# Designing a nanobody against excinuclease ABC subunit C

The target is bacterial excinuclease ABC subunit C: MPENPFKYVYILRSLEYPDRHYTGCTDDLEARLKKHNQGDVPHTVKFRPWQIQTAVSFRSEAKARAFEKYLKSGSGREFARRHF

The starting nanobody, numbered sequentially along its chain: QVQLVESGGGLVQAGDSLRLSCAASGRTSSIHMVAWFRQAPGKEREFVAAIIMSDGATYYADSVRGRFTISKDNAKNTVNLRMNSLKSEDTAIYYCAAFVLDFDGVVVFNNDDLYWGQGTQVTVSS

Predicted complex (target, then binder):
Amino acid sequence: MPENPFKYVYILRSLEYPDRHYTGCTDDLEARLKKHNQGDVPHTVKFRPWQIQTAVSFRSEAKARAFEKYLKSGSGREFARRHF
Amino acid sequence: QVQLVESGGGLVQAGDSLRLSCAASGRTSSIHMVAWFRQAPGKEREFVAAIIMSDGATYYADSVRGRFTISKDNAKNTVNLRMNSLKSEDTAIYYCAAFVLDFDGVVVFNNDDLYWGQGTQVTVSS
């Protein structure tokens, strides 16, 4: 049985506070979004509900984690603001 | 792929109640969340309430908490907003929006694919 081969780097946007974003990495986007909205992620509970603004798939976990780290940097946030 | 039609708007007095409906058609099984937004003249569109379709969890903006109730009809493809104790500040065009999760075959997903209704006017006179 094949597992899902992809890792996803995602950006959430708050519906109530649209300037609030959260960047993460997961192999199951729907399950992870559900955890954020259920209040199971302390960093995101205050600004619920969330919706996925952007998700990028990678076959390489190492590249996905590197991209997540980039997006969390100042230059990465500016890249995301301009292009996503 | 998803069409939304709002209904139930109108002119009411402060303190009155009103019920908005959002009827969905098309590929409704892919809808993850339905939200209501509103926009008053000269203001930015603002979040009002949302409901998660899979488990019924609800969320409200502080300005409407305790006065408005969002709900879904399990047998129908509708989402309702009951608005009680209306104030003149609630005057706006109300829109429903559907958020779809569909990631099959997508290398990059960017959420430009929100589905919006046409809006329904709610006017609260004092």

All structures and outcomes here come from computation, with effects judged by interface scores rather than experiments.

1. What does F99R + V106L + F109L + N111E do to the starting design? It brings a large predicted loss, leaving no reliable model of the complex. Originally, F99 lies against target L15 and Q51, V106 grazes target S57, and F109 and N111 form backbone hydrogen bonds with target A55 and Q53. Putting charged arginine beside a leucine may be costly, but the four mutations cannot be separated.

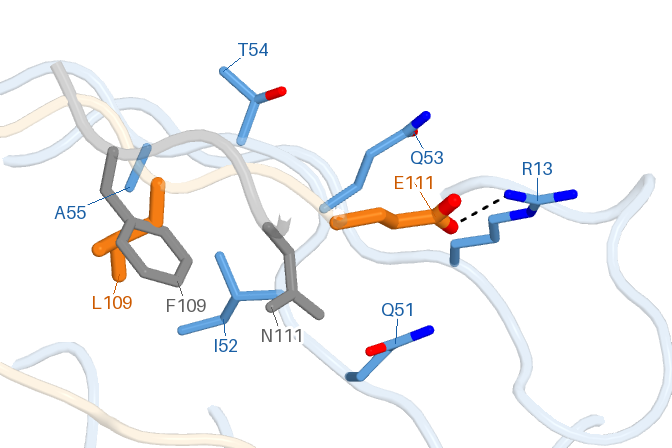
F109L and N111E near target Q51 through A55, with old side chains in gray, new ones in orange and target residues in blue. Each close-up shows one of several predicted models, with close polar atoms joined by dashes; a bond that most other predictions lack is treated as absent in the text.

2. How does A35R + D55Q + F99T + V107L fare? It is far inferior by the score, again without a trustworthy binding position. In the baseline, A35 just reaches target L15, D55 skirts target K34 and Q38, and V107 bonds to target S57 through its backbone. Threonine offers L15 much less surface than F99, and an arginine at 35 might crowd the same spot.

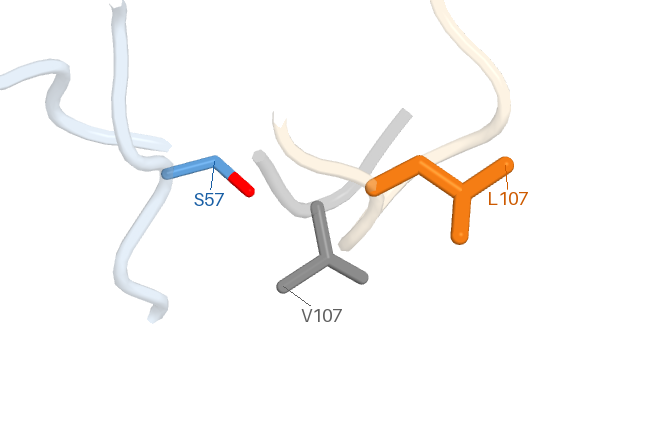
V107L beside target S57.

3. What happens with A57S + V106G + D113N + L114V? The modelled interface improves, and all four mutations enter the baseline. Only position 106, in CDR3, touches the target consistently: valine brushed target S57, whereas glycine makes a backbone hydrogen bond to it. Glycine's flexibility may help the loop settle there. However, V107 loses its bonds to S57 and F109 leaves target I52, so the contacts only partly explain the gain.

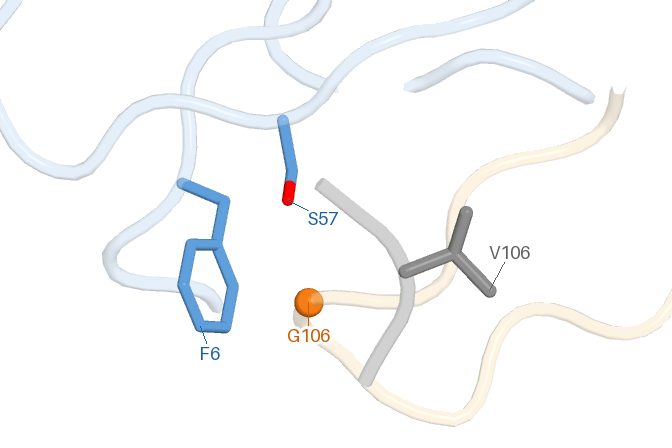
V106G near target F6 and S57, with the old binder overlaid on the new pose.

4. What about G106Q + N111Q? This pair is predicted to weaken binding. The hydrogen bond from position 106 to target S57 fades to a glancing touch. N111 had paired its backbone with target Q53, but the longer glutamine finds no lasting contact. Both mutations remove backbone bonds, which suggests that this loop's shape matters more than extra polar reach.

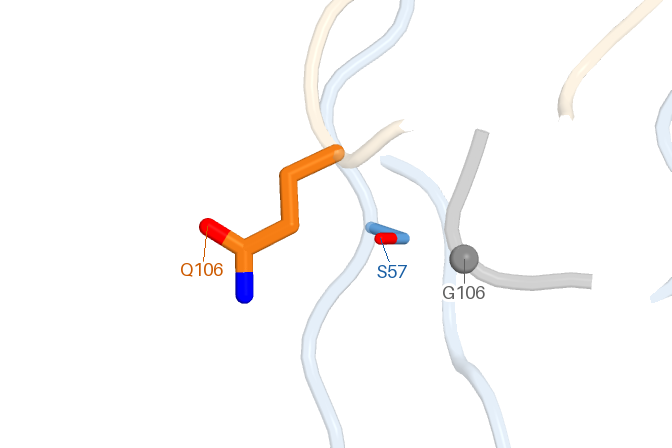
G106Q beside target S57, with the old binder overlaid on the new pose.

5. Can two CDR3 residues trade side chains, as in L101F + F103L? The swap gives a predicted loss. L101 rested against target E30 and L33, while phenylalanine contacts L29, E30 and I52 instead. Position 103 keeps its contact with target L29. The ring at 101 may fit this helix less comfortably, though the contacts show no obvious defect.

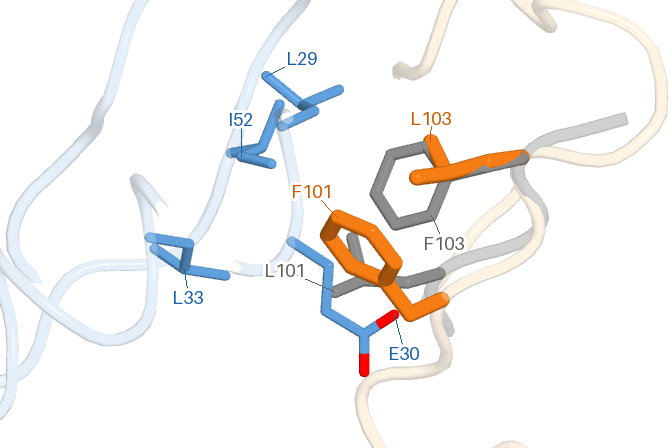
L101F and F103L among target L29, E30, L33 and I52.

6. Where does G106I + N110R lead? The modelled interface deteriorates. Isoleucine, like glutamine before it, lacks the glycine's backbone bond to target S57. N110 hydrogen-bonded to target T54 and lay against F84, whereas arginine only skims Q53. A compact residue seems better suited to each position.

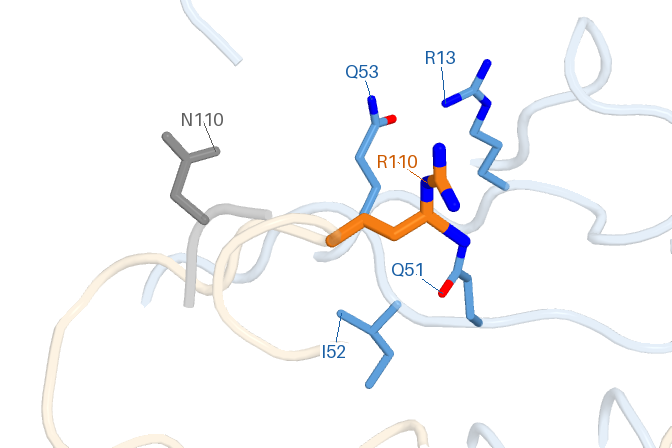
N110R near target R13, Q51, I52 and Q53, with the old binder overlaid on the new pose.

7. What is the effect of L101N + N111L? It is predicted to destabilize the complex. Asparagine at 101 hardly reaches target E30 and L33, where leucine sat snugly. L111 keeps the backbone bond to target Q53 and adds side-chain contact with I52 and Q53, while the binder's H32 gains a hydrogen bond to target Q51. Losing the hydrophobic contact at 101 plausibly outweighs these additions.

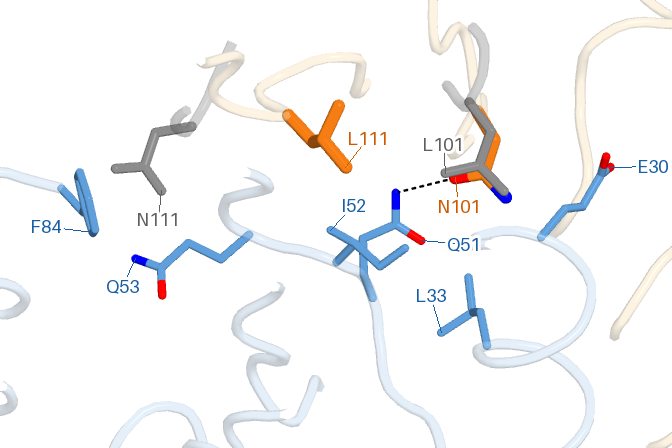
L101N and N111L with target E30, L33, Q51 through Q53, and F84.

8. How does H32Y + F103L compare? It yields a predicted gain and becomes the baseline. In CDR1, tyrosine keeps the histidine's contact with target L33 and adds a hydrogen bond to the backbone of target I52, which its longer reach and hydroxyl make possible. L103 holds on to target L29 and also meets Y8. Nearby, L101 picks up target I52, and F109 gains contact with I52 and A55. Since F103L was also in step 5, that earlier loss may have come from L101F.

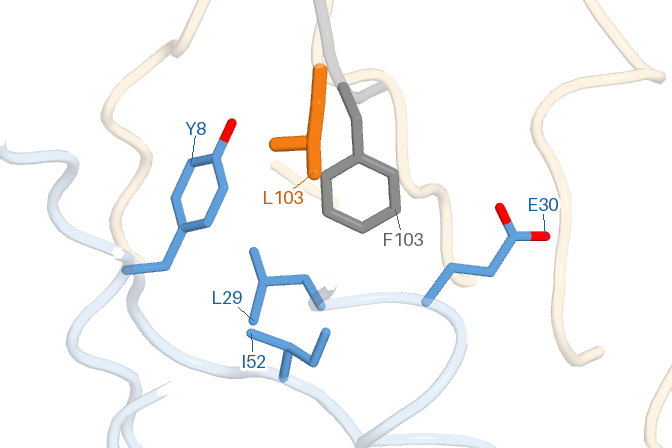
F103L among target Y8, L29, E30 and I52.

9. What comes of F99S + N113K? The predicted loss is large, and the nanobody can no longer be placed with confidence. Serine is too small to replace the ring against target L15 and Q51. In the current baseline, N113 hydrogen-bonds to the backbone of target I52, a role that long, charged lysine may not fill.

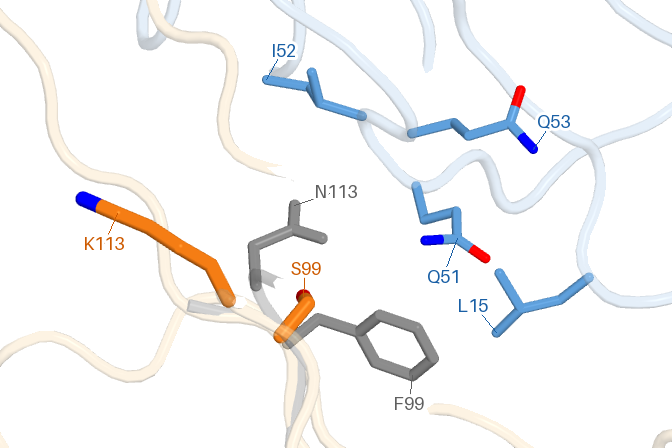
F99S and N113K near target L15 and Q51 through Q53, with the variant overlaid on the earlier design's pose.

10. And F99Q + N113Y, at the same positions? This pair is predicted to weaken binding greatly. Q99 stays against target Q51 and bonds to the backbone of target I52, but abandons L15. Y113 has no steady partner, so the asparagine's bond to I52 is gone. The binder's Y32 also switches its hydrogen bond from I52 to target N37, and M33 leaves target P49. New polar contacts apparently cannot make up for the disrupted arrangement.

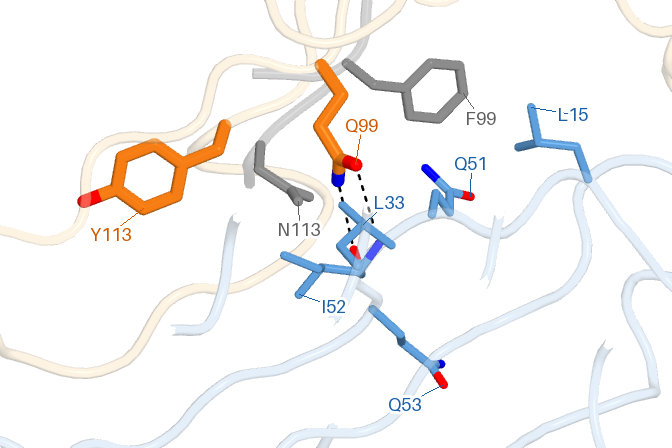
F99Q and N113Y with target L15, L33 and Q51 through Q53.

11. What does Y32F + F99L change? The result is inferior by the score. Without a hydroxyl, F32 cannot bond to the backbone of target I52, and it lies along target E30, L33 and K34. L99 still meets target L15 and Q51, yet the nanobody shifts, and its M33 and F47 both come away from L15. Keeping hydrophobic character at 32 and 99 does not seem enough to hold the original position.

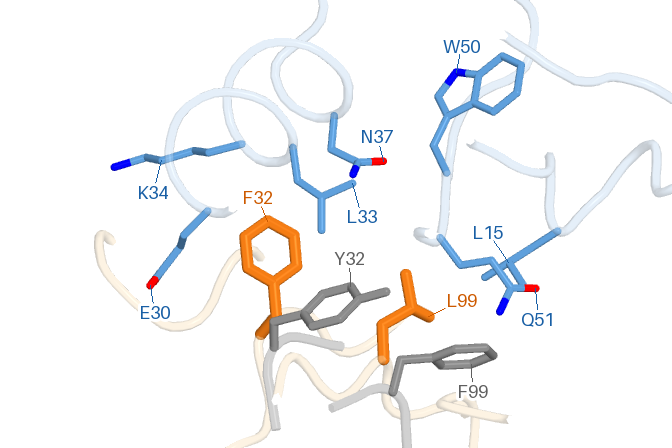
Y32F and F99L with target L15, E30, L33, K34, N37, W50 and Q51.

12. How does the complex respond to Y59R + N110T? These mutations are predicted to stabilize it, and both are carried forward. In CDR2, R59 keeps the tyrosine's contacts with target R48 and P49, but hydrogen-bonds to the backbone of R48 instead of N37, despite the neighbouring positive charge. T110 gives up target T54 and F84 and takes over the backbone pairing with A55 from F109. V108 now pairs with target S57, and F109 moves against V56. CDR3 thus appears to slide along the target strand, perhaps helped by threonine's preference for extended backbones.

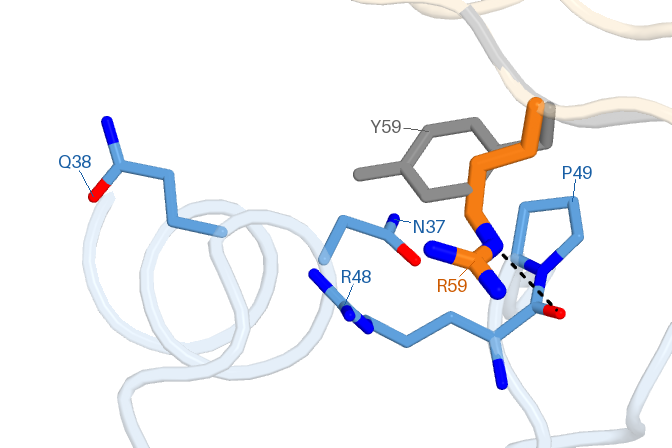
Y59R near target N37, Q38, R48 and P49.

13. What follows from Y32R + F99H? The modelled interface deteriorates sharply. R32 forms a salt bridge with target E30, but gives up the tyrosine's contacts with L33 and Q51 and its bond to the I52 backbone. H99 still touches target L15 and Q51, though with a smaller, more polar ring, and L103 loses target Y8. The salt bridge looks like poor compensation for these changes.

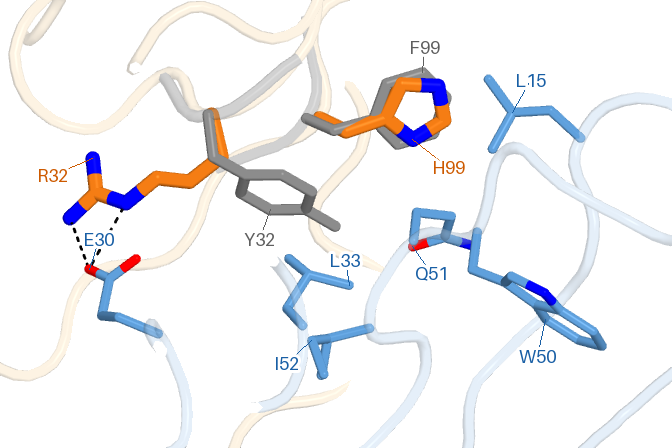
Y32R and F99H with target L15, E30, L33 and W50 through I52.

14. What is the outcome of D55T + F109Y? It is a predicted loss. T55 gains contact with target K34, where aspartate only brushed Q38. F109 nestled against target T54, V56 and F84, but tyrosine merely grazes Q53 and T54. Backbone bonds from V108 and T110 to the target strand disappear, as does the bond from R59 to target R48. The added hydroxyl may be hard to accommodate in this largely nonpolar patch.

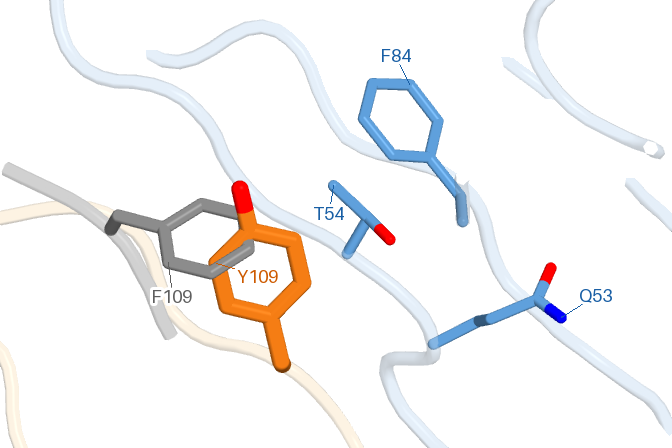
F109Y near target Q53, T54 and F84, with the old binder overlaid on the new pose.

15. Where does D55E + R59K + L101F + F109G leave the design? The combination is predicted to weaken binding. E55 reaches target Q38 with a hydrogen bond, and F101 adds target E30 to the leucine's contacts with L29 and I52. K59 stays against target R48 and P49 but loses the hydrogen bond, while G109 has no side chain to offer T54, V56 and F84. The nanobody shifts, with V108 and T110 now pairing with target A55 and Q53. Together with step 14, this suggests that F109 helps keep the strands aligned.

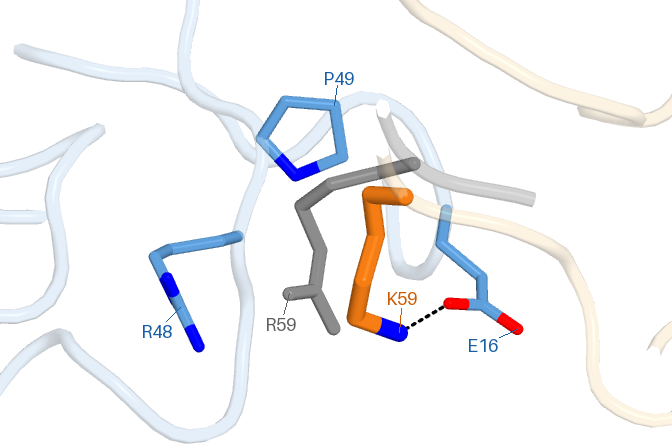
R59K near target E16, R48 and P49.

16. Does V108I + T110I make a difference? The score is essentially unchanged, so the baseline stays. I108 retains the backbone pairing with target S57 and adds another hydrogen bond to it. I110 preserves both the backbone bond and the close contact with target A55. Valine, threonine and isoleucine all branch near the backbone and suit strands, which may explain the tolerance.

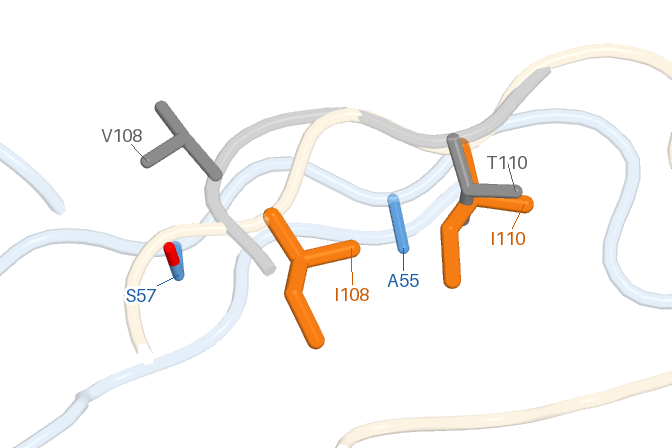
V108I and T110I beside target A55 and S57.

17. How does Y32W + F99V + L101I + N111Q perform? It is predicted to destabilize the complex. W32 spreads along the target helix from E30 to N37, hydrogen-bonding to E30 instead of the I52 backbone. V99 keeps target L15 and Q51, while I101 moves from target L29 and I52 to E30 and L33. Q111 still touches target F84 but lacks the hydrogen bond that N111 makes to T54 in this baseline. As in step 11, the nanobody shifts and its M33 and F47 leave target L15, hinting that Y32 and F99 together set its orientation.

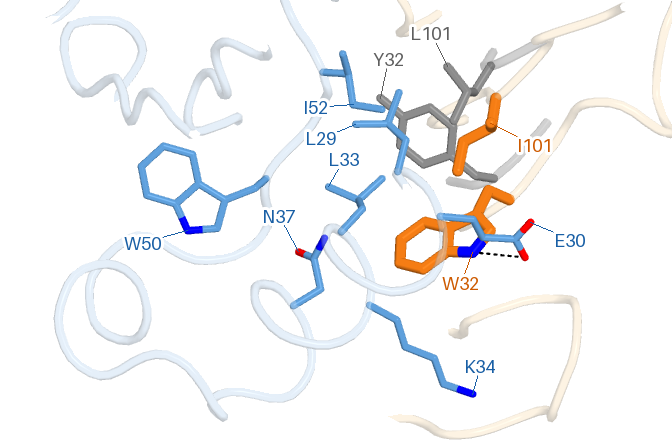
Y32W and L101I with target L29, E30, L33, K34, N37, W50 and I52.

The best design is the one from step 12, which is far superior to the start by the score and has a confidently predicted interface. It carries H32Y + A57S + Y59R + F103L + V106G + N110T + D113N + L114V: QVQLVESGGGLVQAGDSLRLSCAASGRTSSIYMVAWFRQAPGKEREFVAAIIMSDGSTRYADSVRGRFTISKDNAKNTVNLRMNSLKSEDTAIYYCAAFVLDLDGGVVFTNDNVYWGQGTQVTVSS

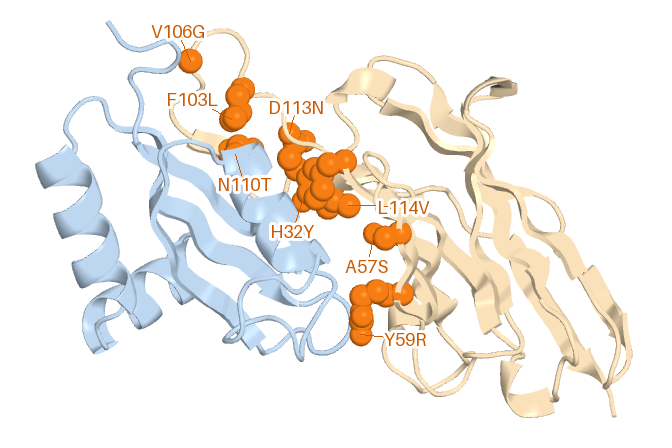
The final complex, with the target in pale blue, the binder in pale orange and side chains that differ from the start as orange spheres.

What does this target want from a binder? Mutations always came in groups, so preferences at single positions are inferences. The predictions favor hydrophobic cover for target L15 and P49, supplied by the binder's M33, F37, F47 and F99. Every variant replacing F99 scored worse, with the largest losses among those placing a polar or charged residue there.

Beside the target helix, the models favor tyrosine at binder position 32, which both contacts target L33 and bonds to the I52 backbone. Leucines at 101 and 103 suit the nonpolar surface of target Y8, L29 and I52. Arginine at 59 fits along target R48 and P49, bonding to the R48 backbone.

Along the target strand from Q53 to S57, the predictions favor backbone pairing through the binder's V108, T110 and D112. Glycine at 106, phenylalanine at 109 against target V56 and F84, and asparagine at 111 bonded to target T54 appear to support it. Isoleucine is tolerated at 108 and 110. The models argue against bulk at 106, a hydroxyl or a missing ring at 109, and trading established hydrophobic contacts or backbone bonds for a new salt bridge or side-chain hydrogen bond.